Substitutions in a nanobody against a Stenotrophomonas HAD domain protein

The target was a HAD domain-containing protein from Stenotrophomonas.

Target sequence: MLSKLAGLLRAIGLTAPQSNATAPDVEQSPWREPRPGAVVVFVDVDGVLHRAENGSLEFAPVLTRVLLACPHADVVFSTNWRINASPEYLVNLLPPEVQDRVAGVTGVVEGQRFERELECMDYAERHGVLQFVAVDDNATLFLPGCHFLFRADRYDGLNDEAGARLSTWINFL

Starting nanobody, numbered sequentially along the chain: QVQLVESGGGLVQAGGSLRLSCAASGSDETIYITGWYRQAPGKQRELVAAIDNLGKIKYADSVKGRFTLSRDNAKNTVYLQMNSLKPEDTAVYYCNVLSSDEYWGQGTQVTVSS

Predicted starting complex, target first:
């Protein structure tokens, strides 16, 4: 994992920056570790759980169905919402039957090209996550050809058809 | 849009071999999984073998040791080498590509006579 992050930074002409987010103390973190062997699904909100930035969360039920179809999947929020939203608020984006599937949020890497890819890879390295996908509508935040990006259409979001394809991919992992 | 061209099916005696090919063209989409499914009459479509974009390969238990999936990235083509064929391998074999969309080939018949 470290070699991939370092390689990405060299490809875009940067040294490895420090994250602007403080990693939470394990003992005092409001978050738990992903379950052992889980596939981690990094989830953006805008353009994924609803259309663009409309706030409706109309596709949260689709993510719920993905989690029910993929029992070894855990959610980590990669959304900009993680900066100002409480952990309780983010967990409550999902209904109670899958709230225990939310394992955390990514740290922040500001001012870098491909910053979302870096944030996801940093989380995976710090938490020993071997299998992961990222669901995001903004491909410019990832290196072209990023192998773990599931690109949602910003205006169609994680609709039922996209959710079915995502479930297929997660279950392959 | 991805287009899939399948080839290599046919009739073969039990114990024989066939090689299926699936060539993908027409898009720069990131492909997550490419593979082969099969469907025998009256049965559900089942995964035979698939490869992801990191080279991880999965096989159905019923074909492990007999079938080999390989990929030629330069030609954007996957191959399914089917050895030691049995009558129960008789089915229509479909190439499948999963990206942000999903694409299926038209299918190629494999018939294994006893």
């Amino acid at each position: 994992m470290l070699s991939k992050l370092a390689g990405l930074l060299r490809a875009i002409g940067l040294t490895a920056p420090q994250s602007n987010a403080t990693a939470p103390d394990v003992e005092q973190s409001p978050w738990r570790e992903p379950r052992p062997g889980a596939v981690v699904v990094f989830v953006d909100v805008d353009g994924v759980l609803h259309r663009a930035e409309n706030g409706s969360l109309e596709f949260a039920p689709v993510l719920t169905r993905v989690l029910l179809a993929c029992p070894h999947a855990d959610v980590v929020f990669s959304t900009n919402w993680r900066i100002n939203a409480s952990p309780e608020y983010l967990v409550n984006l999902l209904p109670p039957e899958v709230q225990d599937r939310v394992a955390g949020v990514t740290g922040v890497v500001e001012g870098q090209r491909f910053e979302r890819e870096l944030e996801c890879m940093d989380y995976a390295e710090r938490h020993g996550v071997l299998q992961f996908v990222a669901v995001d509508d903004n491909a410019t935040l990832f290196l072209p050809g990023c192998h773990f990006l599931f690109r949602a259409d910003r205006y169609d979001g994680l609709n039922d058809e996209a959710g079915a394809r995502l479930s297929t991919w997660i279950n392959f992992l | 849009q991805v287009q899939l061209v399948e080839s290599g099916g046919g009739l073969v005696q039990a114990g024989g071999s066939l090689r299926l090919s699936c060539a993908a063209s027409g898009s720069d989409e990131t492909i997550y999984i490419t593979g082969w499914y099969r469907q025998a009459p009256g049965k559900q479509r089942e995964l035979v073998a698939a490869i992801d974009n990191l080279g991880k390969i999965k096989y159905a238990d019923s074909v492990k040791g007999r079938f080999t999936l390989s990929r030629d990235n330069a030609k954007n083509t996957v191959y399914l080498q089917m050895n030691s064929l049995k009558p129960e391998d008789t089915a229509v074999y479909y190439c499948n590509v999963l990206s942000s969309d999903e694409y299926w080939g038209q299918g190629t018949q494999v018939t294994v006579s006893s």

All structures and changes in binding here were computed, and none was measured.

The first trial put leucine in place of the binder's Tyr32, in CDR1, which on this prediction would make binding weaker. The tyrosine had hydrogen bonded to the backbone of the target's Leu149 and packed against its Phe150 and Trp169. The leucine variant could not be placed reliably, but a smaller side chain without a ring may have covered that aromatic surface poorly. The starting design remained the incumbent.

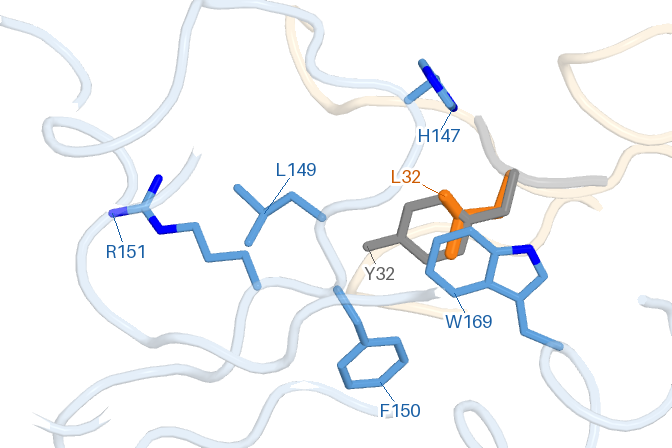
Leucine in place of Tyr32 near target Leu149, Phe150 and Trp169, with the old side chain gray, the new one orange and target residues blue. Dashes in these pictures mark polar contacts in a single prediction; the text goes by what most predictions agree on, which may be fewer bonds.

When phenylalanine was modeled in place of Tyr32, the complex was greatly stabilized. The hydrogen bond went with the hydroxyl, but the ring now packed against the target's Leu149 as well as Phe150 and Trp169. Binder Ser100 also gained a hydrogen bond to the backbone of target Arg151. The site seemed to value a nonpolar ring above a polar bond, and this variant became the incumbent.

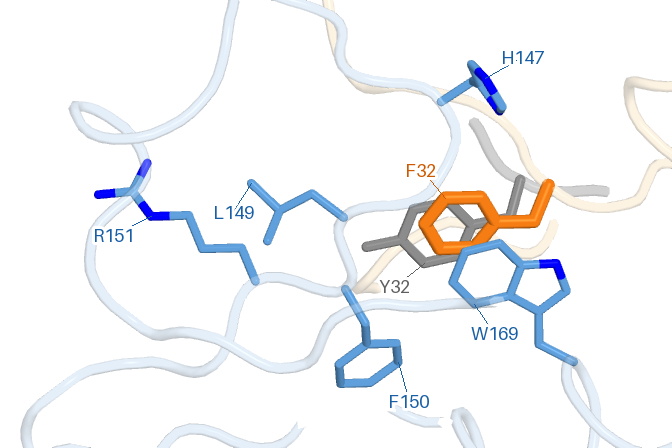
Phenylalanine in place of Tyr32, with target Leu149, Phe150 and Trp169.

Next came valine in place of Phe32, serine in place of Leu98 and alanine in place of Ser99. The predicted binding outlook was strongly negative. In CDR3, Leu98 had rested against the target's helical Arg165, Thr168 and Trp169, while Ser99 only grazed target Phe150. No dependable arrangement emerged for the variant. Shrinking both Phe32 and Leu98 plausibly removed too much nonpolar surface, though their effects could not be separated. The incumbent stayed.

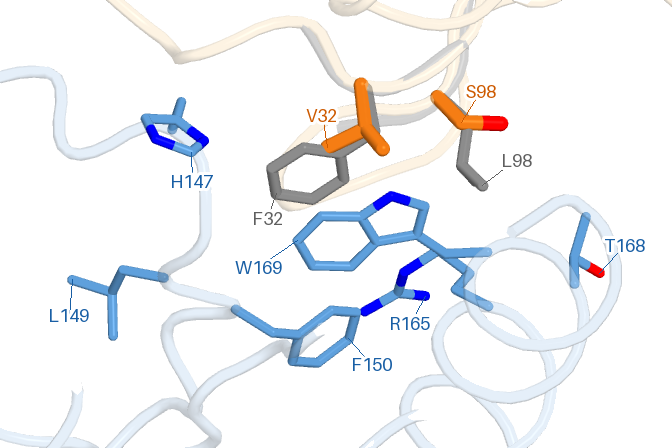
Valine in place of Phe32 and serine in place of Leu98, overlaid on the earlier pose near target Phe150, Arg165, Thr168 and Trp169.

Valine in place of Thr30, valine in place of Leu54 and threonine in place of Ser100 together rendered the binder more potent in the prediction. In CDR1, Thr30 had bonded to the backbone of target Cys146 and leaned on His147, whereas Val30 lay against target Gly145. In CDR2, Leu54 had merely brushed target Lys4, and Val54 settled on His147. Thr100 kept the backbone hydrogen bond to target Arg165, but traded the bond to Arg151 for packing against Phe150 and Arg151.

The exchange of polar bonds for packing may have helped, though no single substitution could be credited. All three were carried into the new incumbent.

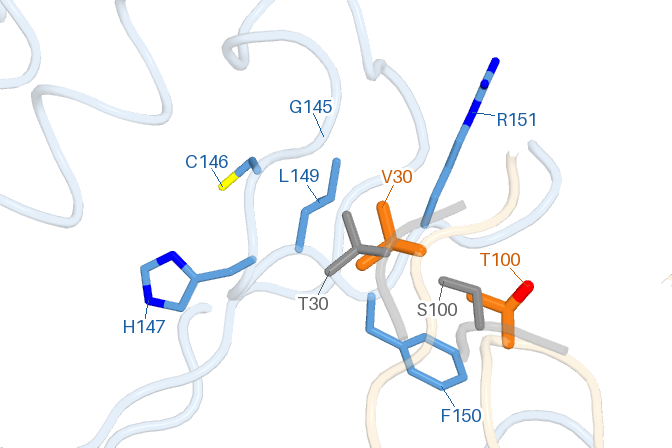
Threonine in place of Ser100 and valine in place of Thr30, with target Gly145, Cys146, His147, Phe150 and Arg151.

With phenylalanine in place of Ile33, in CDR1, the modeled complex seemed much more loosely bound. The isoleucine had fitted against the target's Trp169 and Phe172. The variant's position was too uncertain to read contacts from, but a rigid ring may have been too bulky beside those aromatic side chains. The incumbent was kept.

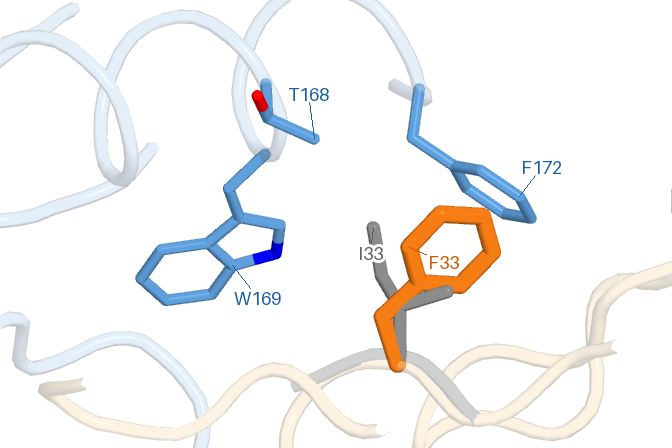
Phenylalanine in place of Ile33, overlaid on the earlier pose beside target Thr168, Trp169 and Phe172.

Lysine in place of Phe32 would, on this prediction, make binding far weaker. No convincing binding mode was found. Losing the ring and bringing a charge up to the target's nonpolar Leu149, Phe150 and Trp169 were both likely costs. Phe32 stayed in the incumbent.

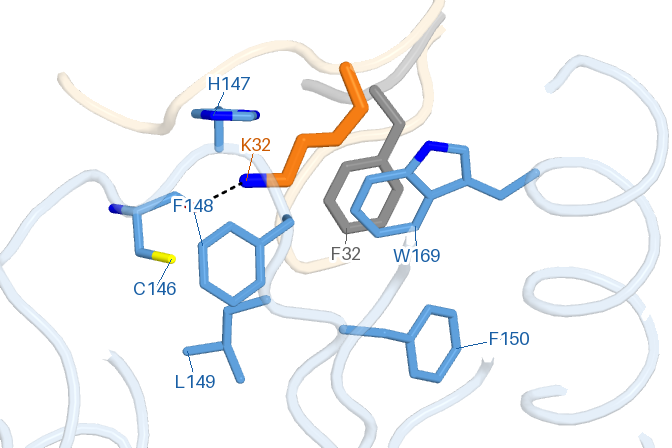
Lysine in place of Phe32, near target Leu149, Phe150 and Trp169.

When tryptophan was modeled in place of Lys58, in CDR2, the complex was severely destabilized. Lysine had both packed on the target's Phe172 and hydrogen bonded to its backbone, as a flexible carbon chain with an amine tip can. The variant could not be positioned with confidence, but a stiff, broad ring was probably unable to do both jobs. The incumbent was unchanged.

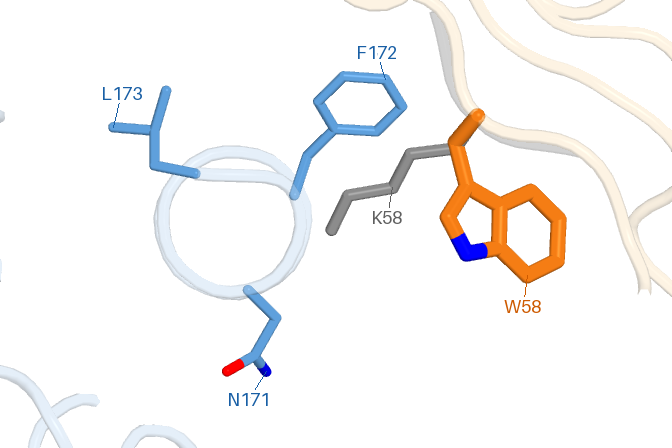
Tryptophan in place of Lys58, overlaid on the earlier pose beside target Asn171, Phe172 and Leu173.

For serine in place of Asp52, also in CDR2, the computed binding outlook was positive. Aspartate had only packed against the target's Phe172, while serine also hydrogen bonded to its backbone. A small, neutral hydroxyl can donate a bond to a carbonyl, and probably suited this spot better than a carboxylate.

The neighbors shifted too. Binder Ile33 reached target Thr168, binder Asn53 bonded to target Trp169, and binder Val54 packed on target Leu173. Meanwhile the binder's Lys58 lost its bond to the Phe172 backbone, and its Leu98 came off Trp169. The Ser52 variant became the incumbent.

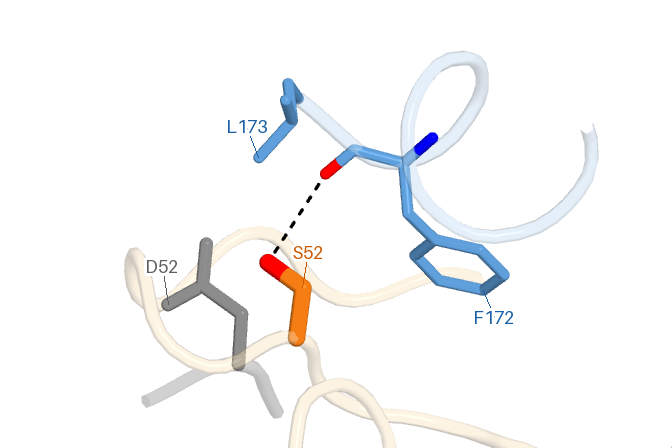
Serine in place of Asp52, with target Phe172 and Leu173.

Asparagine in place of Val30, tryptophan in place of Phe32 and glutamate in place of Thr100 were predicted to render the binder much less potent. Asn30 stayed on target Gly145 and added a bond to the Cys146 backbone. Trp32 kept the target's Phe150 and Trp169 but missed Leu149, and Glu100 hardly reached the target's Arg151 and Arg165, despite their opposite charge.

Binder Val54 picked up target Gln131, but binder Ile33 left Trp169 and binder Asp101 lost its salt bridge to Arg165. The losses were too widespread to pin on one substitution, and the incumbent stood.

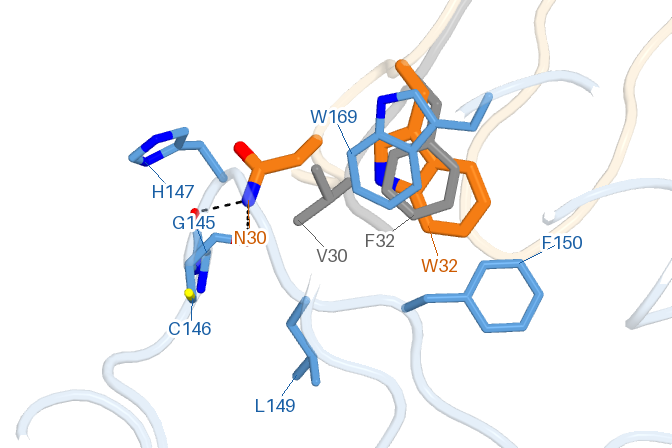
Tryptophan in place of Phe32 and asparagine in place of Val30, with target Gly145, Cys146, Leu149, Phe150 and Trp169.

With leucine in place of Phe32, the predicted complex seemed far more loosely bound. Leucine still met the target's Phe150 and Trp169 but no longer Leu149. In CDR2, Ser52 lost its bond to target Phe172 and Val54 left target Leu173. Nonpolar character alone was apparently not enough, and the ring may have helped seat the neighboring loop. The incumbent kept its phenylalanine.

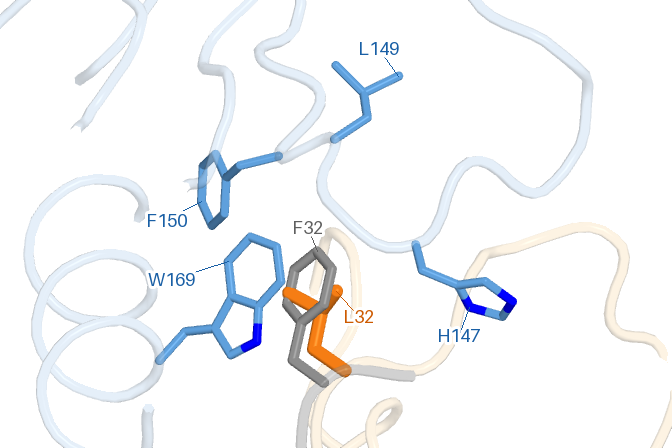
Leucine in place of Phe32, with target Leu149, Phe150 and Trp169.

On this prediction, asparagine in place of Ile33 would make binding much weaker. Isoleucine by now packed against the target's Thr168, Trp169 and Phe172, and a polar amide of similar size gave no trustworthy complex. Taken with the phenylalanine result at position 33, this suggested a need for both compact shape and nonpolar character. The incumbent was retained.

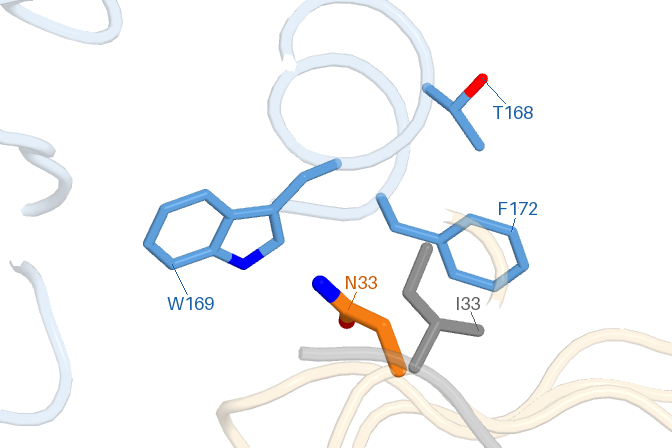
Asparagine in place of Ile33, overlaid on the earlier pose beside target Thr168, Trp169 and Phe172.

When tyrosine was modeled back in place of Phe32, the complex was destabilized. The hydrogen bond to the target's Leu149 backbone returned in place of packing on that residue, and binder Thr100 lost touch with target Phe150. As in the second trial, the bond did not appear to repay the cost of accommodating a hydroxyl. The incumbent held.

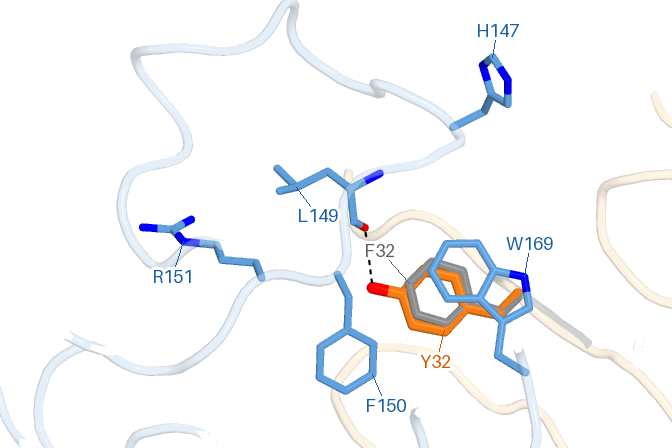
Tyrosine in place of Phe32, with target Leu149, Phe150 and Trp169.

Asparagine in place of Lys58 had a negative predicted binding outlook. In the incumbent, lysine bonded to the backbone of target Asn171 while lying against Phe172. Asparagine preserved only the packing, probably because it was too short to make the bond. Lys58 was kept.

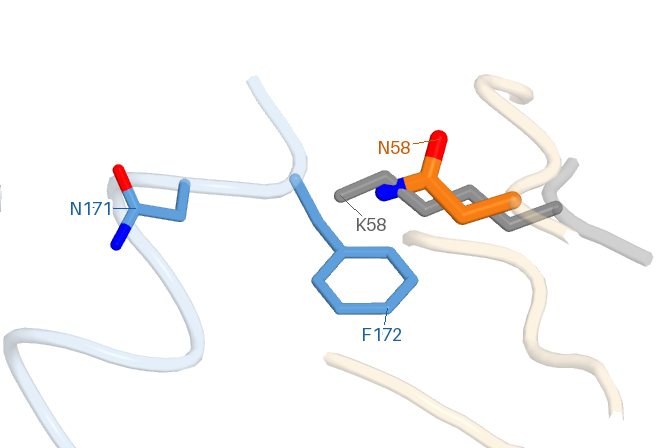
Asparagine in place of Lys58, with target Asn171 and Phe172.

Methionine in place of Phe32, aspartate in place of Ala50 and valine in place of Ser52 rendered the binder far less potent, as modeled. Ala50 and Ser52, both in CDR2, had sat against the target's Phe172. The variant had no reliable placement, so the cause stayed open: it lost the ring at 32, brought a charge toward target Phe172 and removed the hydroxyl that bonded to that residue's backbone. The incumbent carried on.

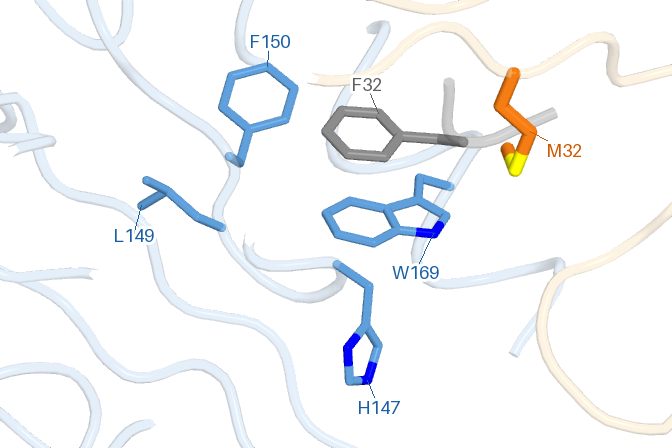
Methionine in place of Phe32, overlaid on the earlier pose near target Leu149, Phe150 and Trp169.

With asparagine in place of Val30, histidine in place of Phe32 and leucine in place of Val54, the computed complex seemed much more loosely bound. Asn30 exchanged packing on target Gly145 for a bond to the Cys146 backbone. His32 behaved like tyrosine, bonding to the target's Leu149 backbone and packing on Phe150 and Trp169. Leu54 lay on target His147 instead of Leu173, and the binder's Ser52 and Asn53 lost their bonds to target Phe172 and Trp169, respectively. The new polar bonds apparently did not offset these losses, though no substitution was isolated. The incumbent remained.

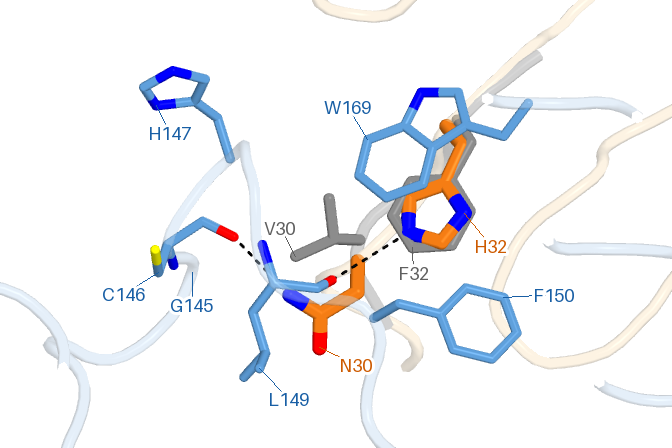
Histidine in place of Phe32 and asparagine in place of Val30, with target Gly145, Cys146, Leu149, Phe150 and Trp169.

The best design overall came from the eighth trial and differed from the start by Val30, Phe32, Ser52, Val54 and Thr100. It was predicted to bind far better than the starting nanobody, with a confidently modeled interface.

Final sequence: QVQLVESGGGLVQAGGSLRLSCAASGSDEVIFITGWYRQAPGKQRELVAAISNVGKIKYADSVKGRFTLSRDNAKNTVYLQMNSLKPEDTAVYYCNVLSTDEYWGQGTQVTVSS

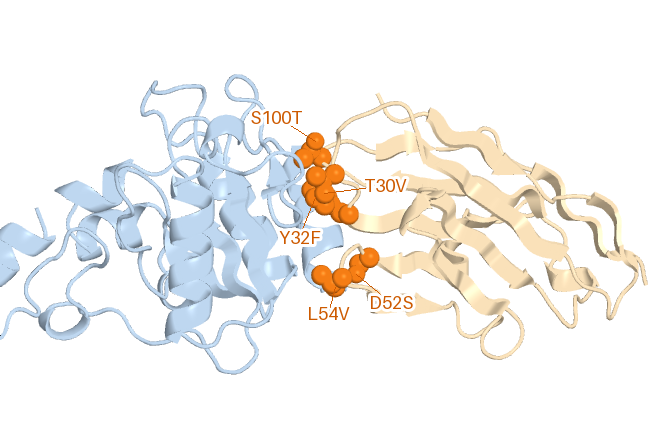
The whole final complex, with the target pale blue, the binder pale orange and the side chains that differ from the start as orange spheres.

The predictions favored a binder that closely covered the target's aromatic Phe150, Trp169 and Phe172. The clearest preferences were phenylalanine at binder position 32, which also packed on target Leu149, and compact, nonpolar isoleucine at 33. Around target Phe172, they favored a small hydroxyl at binder position 52 and a long, flexible lysine at 58, each able to bond to the target backbone.

Val30, Val54 and Thr100 were favored only as a set. The binder's Ala50 and Leu98, the hydrogen bonds from its Asn53 and the salt bridge from its Asp101 to target Arg165 also supported the modeled interface, but were never tested alone. The predictions argued against a polar group, a charge or a missing ring at 32, a bulky ring or an amide at 33, and a bulky or short side chain at 58. They also argued against giving up close nonpolar packing merely to gain a hydrogen bond.